# Fitting a nanobody to a cupin from Halieaceae

The site on this cupin from Halieaceae poses a mixed chemical problem. Aromatic and aliphatic side chains lie among many carboxylates, beside a strand with accessible backbone groups. A binder has to cover the nonpolar surface without stranding those polar groups away from water. All structures and effects described here came from prediction and scoring, and none was confirmed by experiment.

Target sequence: MRAFASSFDTNDIEWHHIKGEPGDAYNLDYEYSLLGYDLGAGKLDMMMRFRPGGGYCEPHSHIAATSIMILQGEQHLEEQLPDGGVKKIVRKAGEYALTGRDALPHLETGGPDGAVILLSLQTDTGILFEAFDPTFNKLFDFSIEDMVERWEGR

Starting nanobody: QVQLVESGGGSVQAGGSLRLSCVASGDTSRIKIYGWFRQAPGKEREGVAALFTQTDYAYYADSVKGRFTVSLDNAKNTVYLQMNSLKPEDTALYYCAAETPYGFSFLGASNYDYWGQGTQVTVSA

Here is the predicted structure of the unmutated complex.
């Protein structure tokens, strides 16, 4: 078990920036903060931040049981429907959601004022997310150990 | 710790073929992507092909699409680059690379932490 933060104050926690390359299909531009984890329990808590005028995170779907709380701004999702359609979802500050392995792949970004989102993840398989390319071909599974290594390796 | 060793380079006439190999060793279980890169004298290093280890999904630079094929033998931890219809402009030092990618620039060198020392490919007119 490890904890990296004891506060939700966005000015007092460590943020790591994920930024894409010029010419990418989507403007990848978001931040995340690993708050704590327990590998033996399959538990990981993190925050995501989308700046105003910022970009997207990588196309993904949730596998771990994920509690989502919108702390600031708005979460904007574009879910990919099996028939090729797109479902738009907006969650505002104060809203809660529980998502997991039945979730559809989606694009995710913040609203006009950005977003700060708390994610509390519980995995029984070690897998947190499935990752996709910009046309929603599956690329790989992303594990709790992958997230910890990304955070600790920067 | 991951070590990458390329082989299979050499000299070939234009229109010919070569197959490059890259053997990965060490802690390879968390590698999500292998990439092939090349650097010609006086030029910047450029991505050629990339292959995802779990899904066999592949990406190619436009300059090699249809001529080069990337593949993986997971049992041997060996990634291959089959290069057909070779042209003089394919002459370069070819590198194997590996990582867990950030973003969508799968042919971007900055997304790869592990690199081999390279194998030379020379294509004569």
């Amino acid at each position: 078990m490890r904890a990296f933060a004891s506060s939700f104050d966005t000015n007092d926690i460590e943020w790591h920036h994920i930024k894409g390359e010029p010419g990418d299909a989507y403007n990848l531009d978001y931040e995340y903060s690993l708050l704590g984890y327990d590998l033996g329990a399959g538990k990981l808590d993190m925050m995501m931040r989308f700046r105003p005028g910022g970009g997207y995170c990588e196309p993904h779907s949730h596998i771990a049981a994920t509690s989502i709380m919108i702390l600031q701004g708005e979460q904007h999702l574009e879910e990919q429907l099996p028939d090729g359609g797109v479902k738009k979802i907006v969650r505002k500050a104060g809203e809660y959601a529980l998502t997991g392995r039945d979730a559809l792949p989606h694009l995710e970004t913040g609203g006009p004022d950005g977003a700060v989102i708390l994610l509390s993840l519980q995995t029984d398989t070690g897998i947190l997310f499935e990752a996709f390319d910009p046309t929603f071909n599956k690329l790989f599974d992303f594990s709790i150990e992958d997230m910890v290594e990304r955070w600790e390796g920067r | 710790q991951v070590q990458l060793v390329e082989s299979g380079g050499g000299s070939v006439q234009a229109g010919g073929s070569l197959r490059l190999s890259c053997v990965a060793s060490g802690d390879t279980s968390r590698i999500k992507i292998y990439g092939w890169f090349r650097q010609a004298p006086g030029k910047e290093r450029e991505g050629v092909a990339a292959l995802f280890t779990q899904t066999d999904y592949a990406y190619y630079a436009d300059s090699v699409k249809g001529r080069f094929t990337v593949s993986l033998d997971n049992a041997k931890n060996t990634v291959y680059l089959q290069m057909n219809s070779l042209k003089p402009e394919d002459t370069a030092l070819y590198y194997c690379a590996a990582e867990t990618p950030y973003g969508f620039s799968f042919l971007g060198a900055s997304n790869y932490d592990y690199w081999g020392q390279g194998t030379q490919v020379t294509v004569s007119a």

Numbering is sequential along each chain, with no antibody scheme applied. Every change is in the nanobody and was made on the running best.

## The strand and the acidic loop

In the starting model, binder K32, F52, Q54 and T55 gathered along the target strand at L139 to D141. CDR3 reached toward the target's acidic loop at E21 and D24, and binder R30 paired with E149 on a target helix.

The first variant, K32R/F52L/Y59F/S105R, ranked far worse and was dropped. Originally, K32 formed a salt bridge with target D146, F52 covered target L139 and F140, Y59 hydrogen-bonded to target D133, and S105 rested against target E21. The variant could not be placed reliably, so its contacts are unknown and no single change can be blamed.

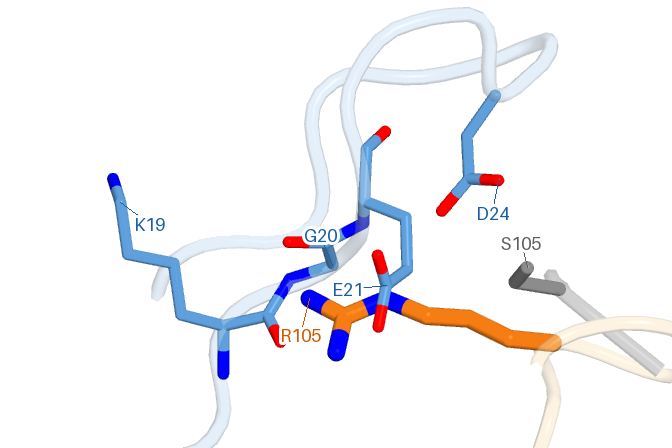
S105R, overlaid on the earlier pose near target K19, G20, E21 and D24, with the old side chain gray, the new one orange and target residues blue. Each close-up shows one of several predicted models, with close polar atoms joined by dashes; only those that persist from model to model count as bonds in the text.

I31V, in CDR1, was predicted to be neutral and was not kept. Neither side chain engaged the target consistently, so removing a methyl group presumably mattered little.

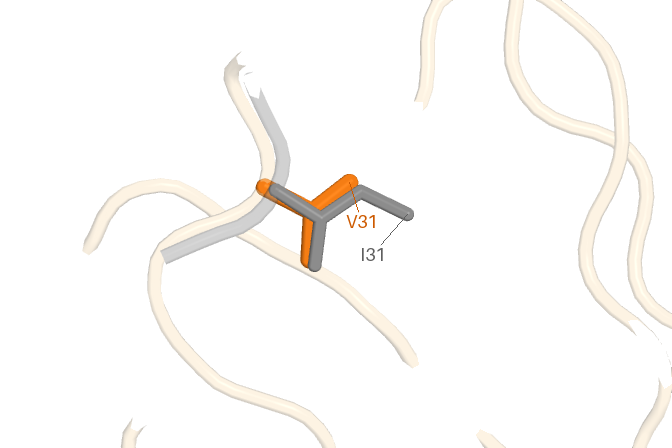
I31V, with no target residue near enough to draw.

## The CDR3 aromatics and CDR2

Y102S/F104N ranked about the same, leaving the start in place. Y102 had lain against target I18 and R150, which serine only grazed. F104 had spread over target D24, Y26, L28, P59 and P134, while asparagine kept just D24 and Y26. Binder Y57 gained a hydrogen bond to target D133. Losing both CDR3 rings so cheaply suggests that they contributed little in this arrangement.

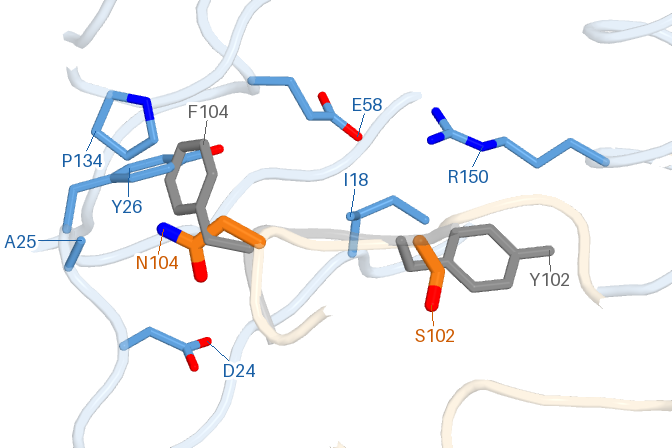
F104N and Y102S near target I18, D24, Y26, P134 and R150.

Q54M, in CDR2, left predicted affinity essentially unchanged and was not adopted. Glutamine touched target F140 and hydrogen-bonded to the backbone of target D141. Methionine lost the bond but lay against both residues, so a flexible nonpolar chain may have compensated.

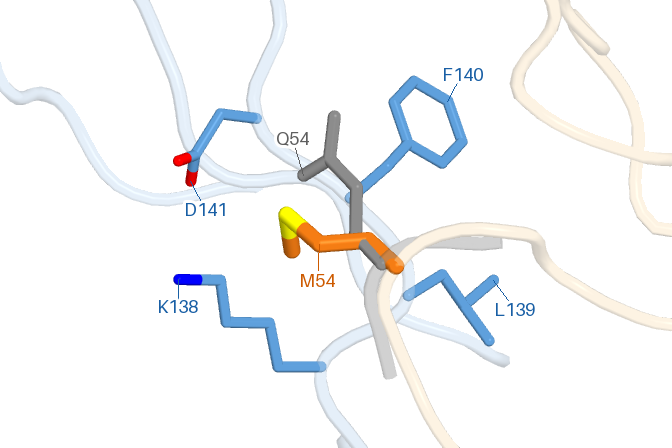
Q54M beside target K138, L139, F140 and D141.

T100Q/F104N, in CDR3, also scored level with the start and was set aside. T100 had only brushed target F142 and R150, whereas the longer glutamine hydrogen-bonded to target E149. N104 again covered less surface, though it bonded to the backbone of target Y26. Polar gains may have offset the lost ring.

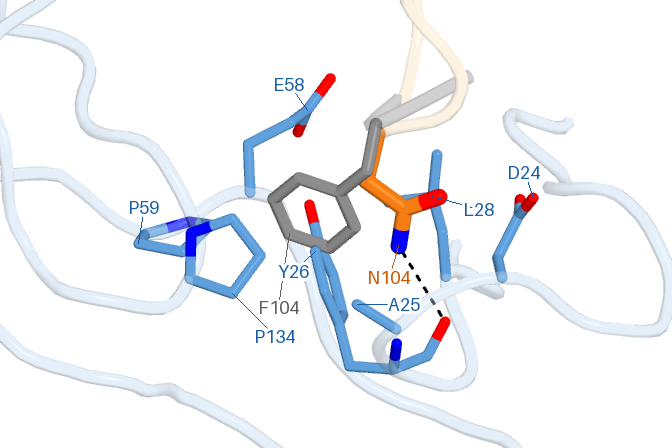
F104N among target D24, Y26, L28, P59 and P134.

G103N/S105V was predicted to be neutral and was not retained. CDR3 position 103 stayed at the fringe of target L28, and valine traded serine's contact with target E21 for a glancing one with D24. The pose shifted: binder F104 reached target F140 and F142, while binder Y57 and Y59 lost their hydrogen bonds. These exchanges seem to have balanced.

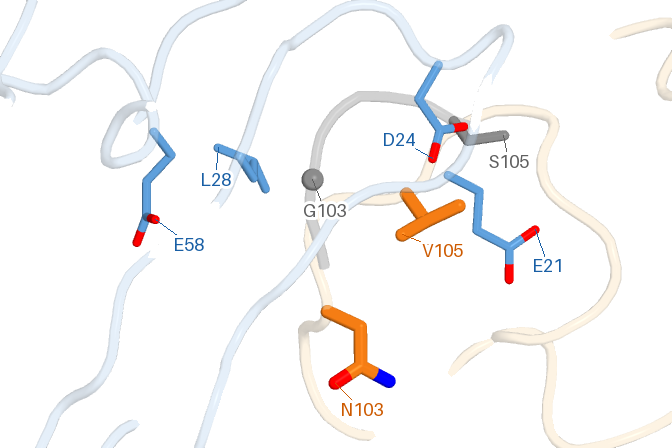
S105V and G103N near target E21, D24, L28 and E58.

With Q54G/Y102L the modelled interaction got weaker, and the start remained the running best. Glycine gave up glutamine's hold on target F140 and D141. L102 found a largely nonpolar patch at target Y32, F142, M147 and R150, but the pose moved and binder T55 lost its bond to the target L139 backbone. A loosened grip on the strand is a plausible cause, though the changes were not separated.

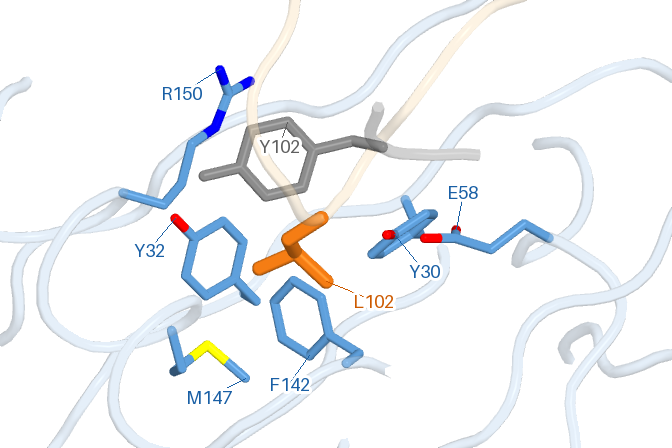
Y102L near target Y32, F142, M147 and R150, with the old binder overlaid on the new pose.

T55D/Y59N, in CDR2, was inferior by the score and was discarded. Threonine had fitted against target K138 and L139 and bonded to the L139 backbone, whereas aspartate scarcely reached either. The shorter N59 lost tyrosine's bond to target D133, and binder Y57 let go of target N137. Reach and fit evidently suffered despite the added polarity.

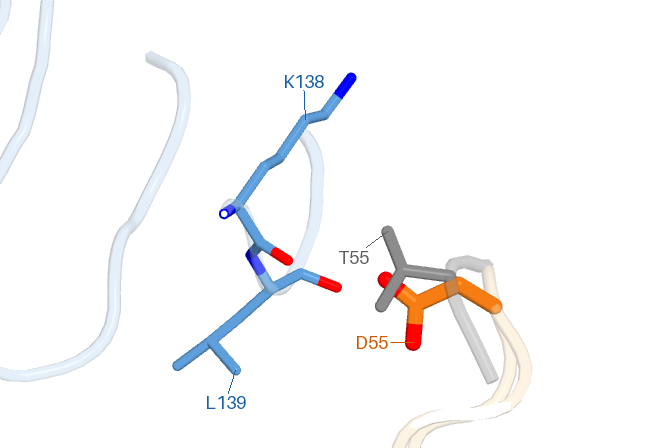
T55D beside target K138 and L139.

## CDR3 and the flanking carboxylates

T100N/Y102W/F104L/S105R ranked better and became the running best. W102 left tyrosine's site by target I18 for a pocket lined by target E58, H60, F129, A131, F140 and F142, whose rings should suit a broad indole. R105 formed salt bridges with target E21 and D24 and bonded to the target P22 backbone, beyond what serine had managed. N100 gained a hydrogen bond to target E149, and the smaller L104 kept target Y26 and L28. Pocket filling and charge pairing both plausibly helped, but the credit belongs to the set.

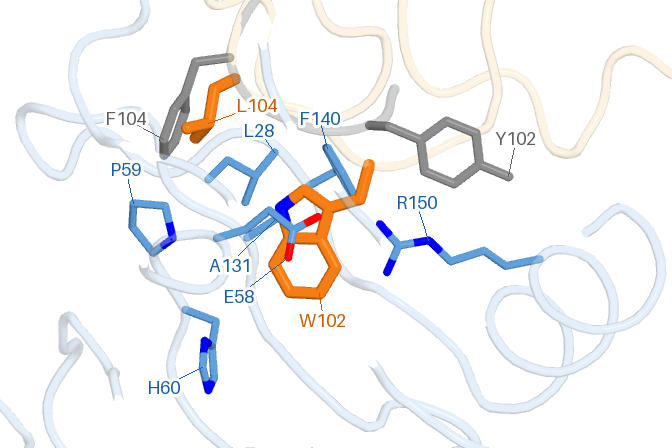
Y102W and F104L among target L28, E58, P59, H60, A131 and F140.

R30N/Y59F was predicted to be deleterious and was dropped. In CDR1, R30 had formed salt bridges with target D146 and E149, which the short, neutral asparagine hardly approached. F59, lacking the hydroxyl, lost target D133, although binder Y57 took up a bond there. Either loss could explain the result.

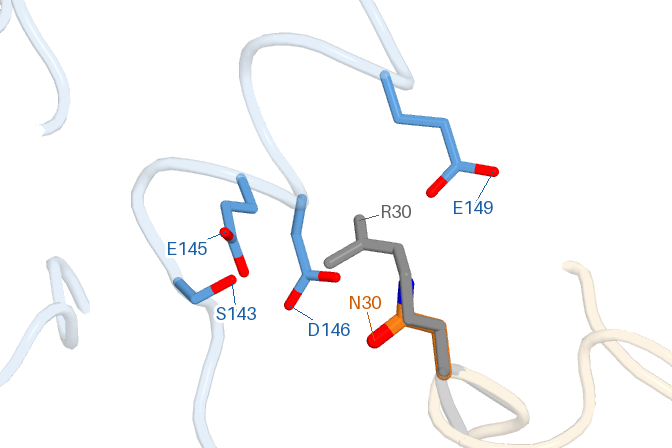
R30N facing target S143, E145, D146 and E149.

R105P lowered predicted affinity, so arginine stayed. Proline still lay against target E21 and D24, but the salt bridges and the bond to target P22 disappeared. This single change suggests that the acidic loop rewards a positive hydrogen-bond donor, although proline may also have constrained CDR3.

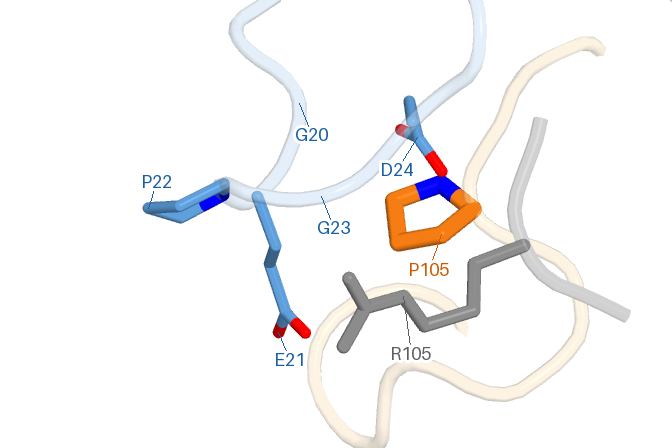
R105P against the target loop from G20 to D24.

Y59R ranked worse and was not kept. Arginine might seem a natural partner for target D133, yet it made no lasting contact where tyrosine had been bonded. Binder Y57 picked up D133, but binder N100 lost its bond to target E149. The ring probably positioned a donor in a way that a flexible chain did not.

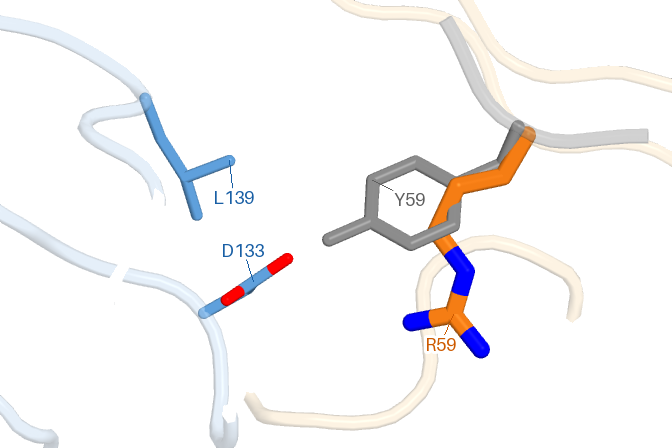
Y59R near target D133 and L139.

## The strand edge and the loop supports

With Y57V/P101G the modelled interaction got stronger, and both changes were carried forward. In CDR2, valine gave up tyrosine's bond to target N137 but kept nonpolar contact with target L139. In CDR3, G101 skimmed target F140, from which proline had by now withdrawn, and binder F106 gained target D133. The contacts do not clearly explain the gain, though a more pliable CDR3 may have contributed.

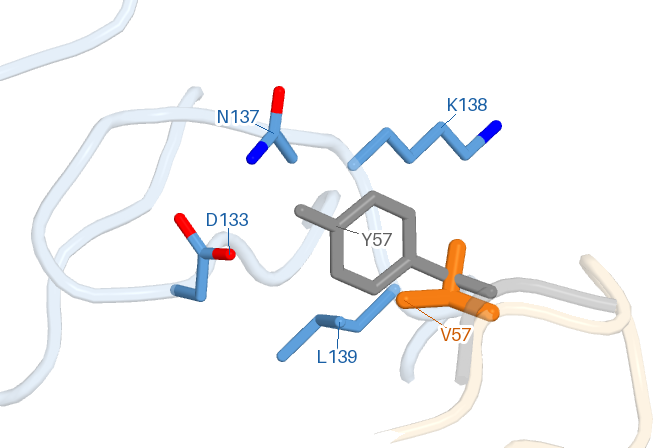
Y57V beside target D133, N137, K138 and L139.

Q54R was far inferior by the score and was rejected. Arginine lost glutamine's contact with target F140 and its bond to the target D141 backbone, and only grazed target D141 and D146. Binder R30 also lost its salt bridge to D146. With binder R30 and K32 already serving that carboxylate, another cation may have crowded the site.

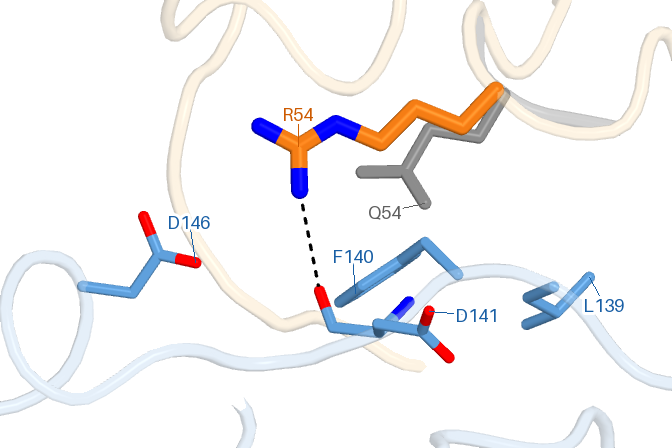
Q54R near target L139, F140, D141 and D146.

T53P was predicted to be beneficial and joined the running best. Neither residue held any regular contact with the target, and binder R105 actually lost some contact with target D24. Proline may have stiffened CDR2 in a useful shape, but the contacts offer no explanation.

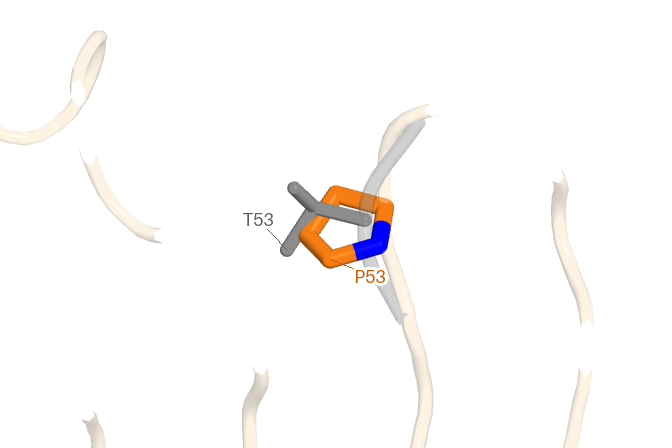
T53P, with no target residue within drawing range.

E99D/N111K raised predicted affinity and was kept too. Both CDR3 positions stayed clear of the target before and after, while binder F106 gained contact with target P134. The effect was perhaps indirect, through loop shape or a less negative charge near an acidic surface.

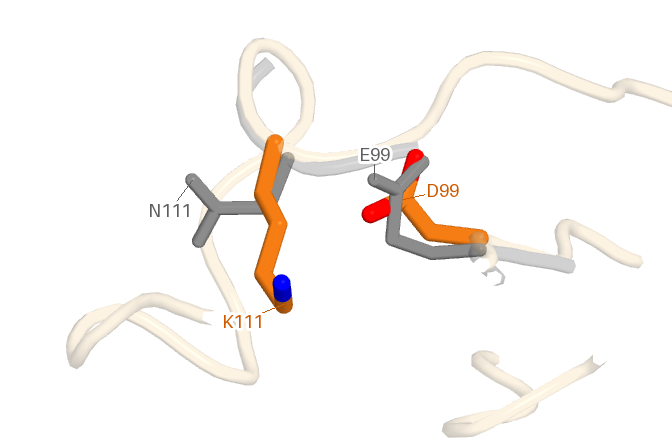
E99D and N111K, with no target residue close enough to show.

Q54W/V57Q/W102R/F106I ranked far worse and was discarded. W54 lay along the target strand without glutamine's backbone bond, and Q57 loosened valine's contact with target L139. R102 abandoned the aromatic pocket and merely brushed target H16, R150 and G153. I106 lost phenylalanine's contacts with target D133, P134 and L139. The combined loss of nonpolar contact probably mattered, but individual costs are unknown.

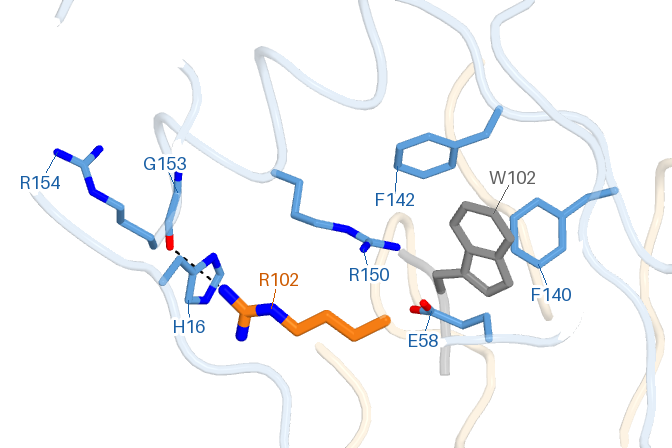
W102R with target H16, E58, F140, F142, R150 and G153.

## What the site asks of a binder

The best design overall carried T53P/Y57V/E99D/T100N/P101G/Y102W/F104L/S105R/N111K. It ranked far better than the start, and its interface was predicted with confidence.

Final nanobody: QVQLVESGGGSVQAGGSLRLSCVASGDTSRIKIYGWFRQAPGKEREGVAALFPQTDVAYYADSVKGRFTVSLDNAKNTVYLQMNSLKPEDTALYYCAADNGWGLRFLGASKYDYWGQGTQVTVSA

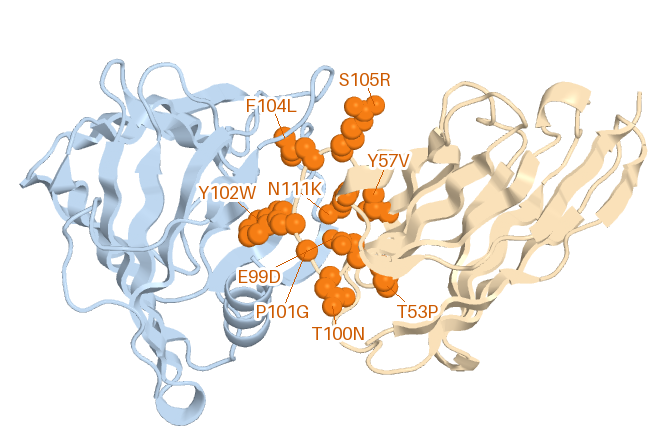
The final complex, with the target pale blue, the binder pale orange and side chains that differ from the start as orange spheres.

The predictions favor nonpolar cover around target L139 and F140, supplied by binder F52, V57 and F106, with tryptophan at binder 102 filling the neighboring aromatic pocket. Leucine at binder 104 was enough for target Y26 and L28. Along the strand, binder K32, Q54 and T55 provided hydrogen bonds to the target backbone, although methionine was tolerated at 54.

Around this core, the models favor well-placed donors: binder R105 for the target E21 loop, R30 and K32 for target D146, R30 and N100 for target E149, and Y59 for target D133. Proline at binder 53 helped from outside the interface. The clearest things to avoid are proline at binder 105 and arginine at binder 54 or 59. Even on this acidic surface, the predictions did not reward a positive charge that displaced a well-fitted neutral side chain without finding a partner.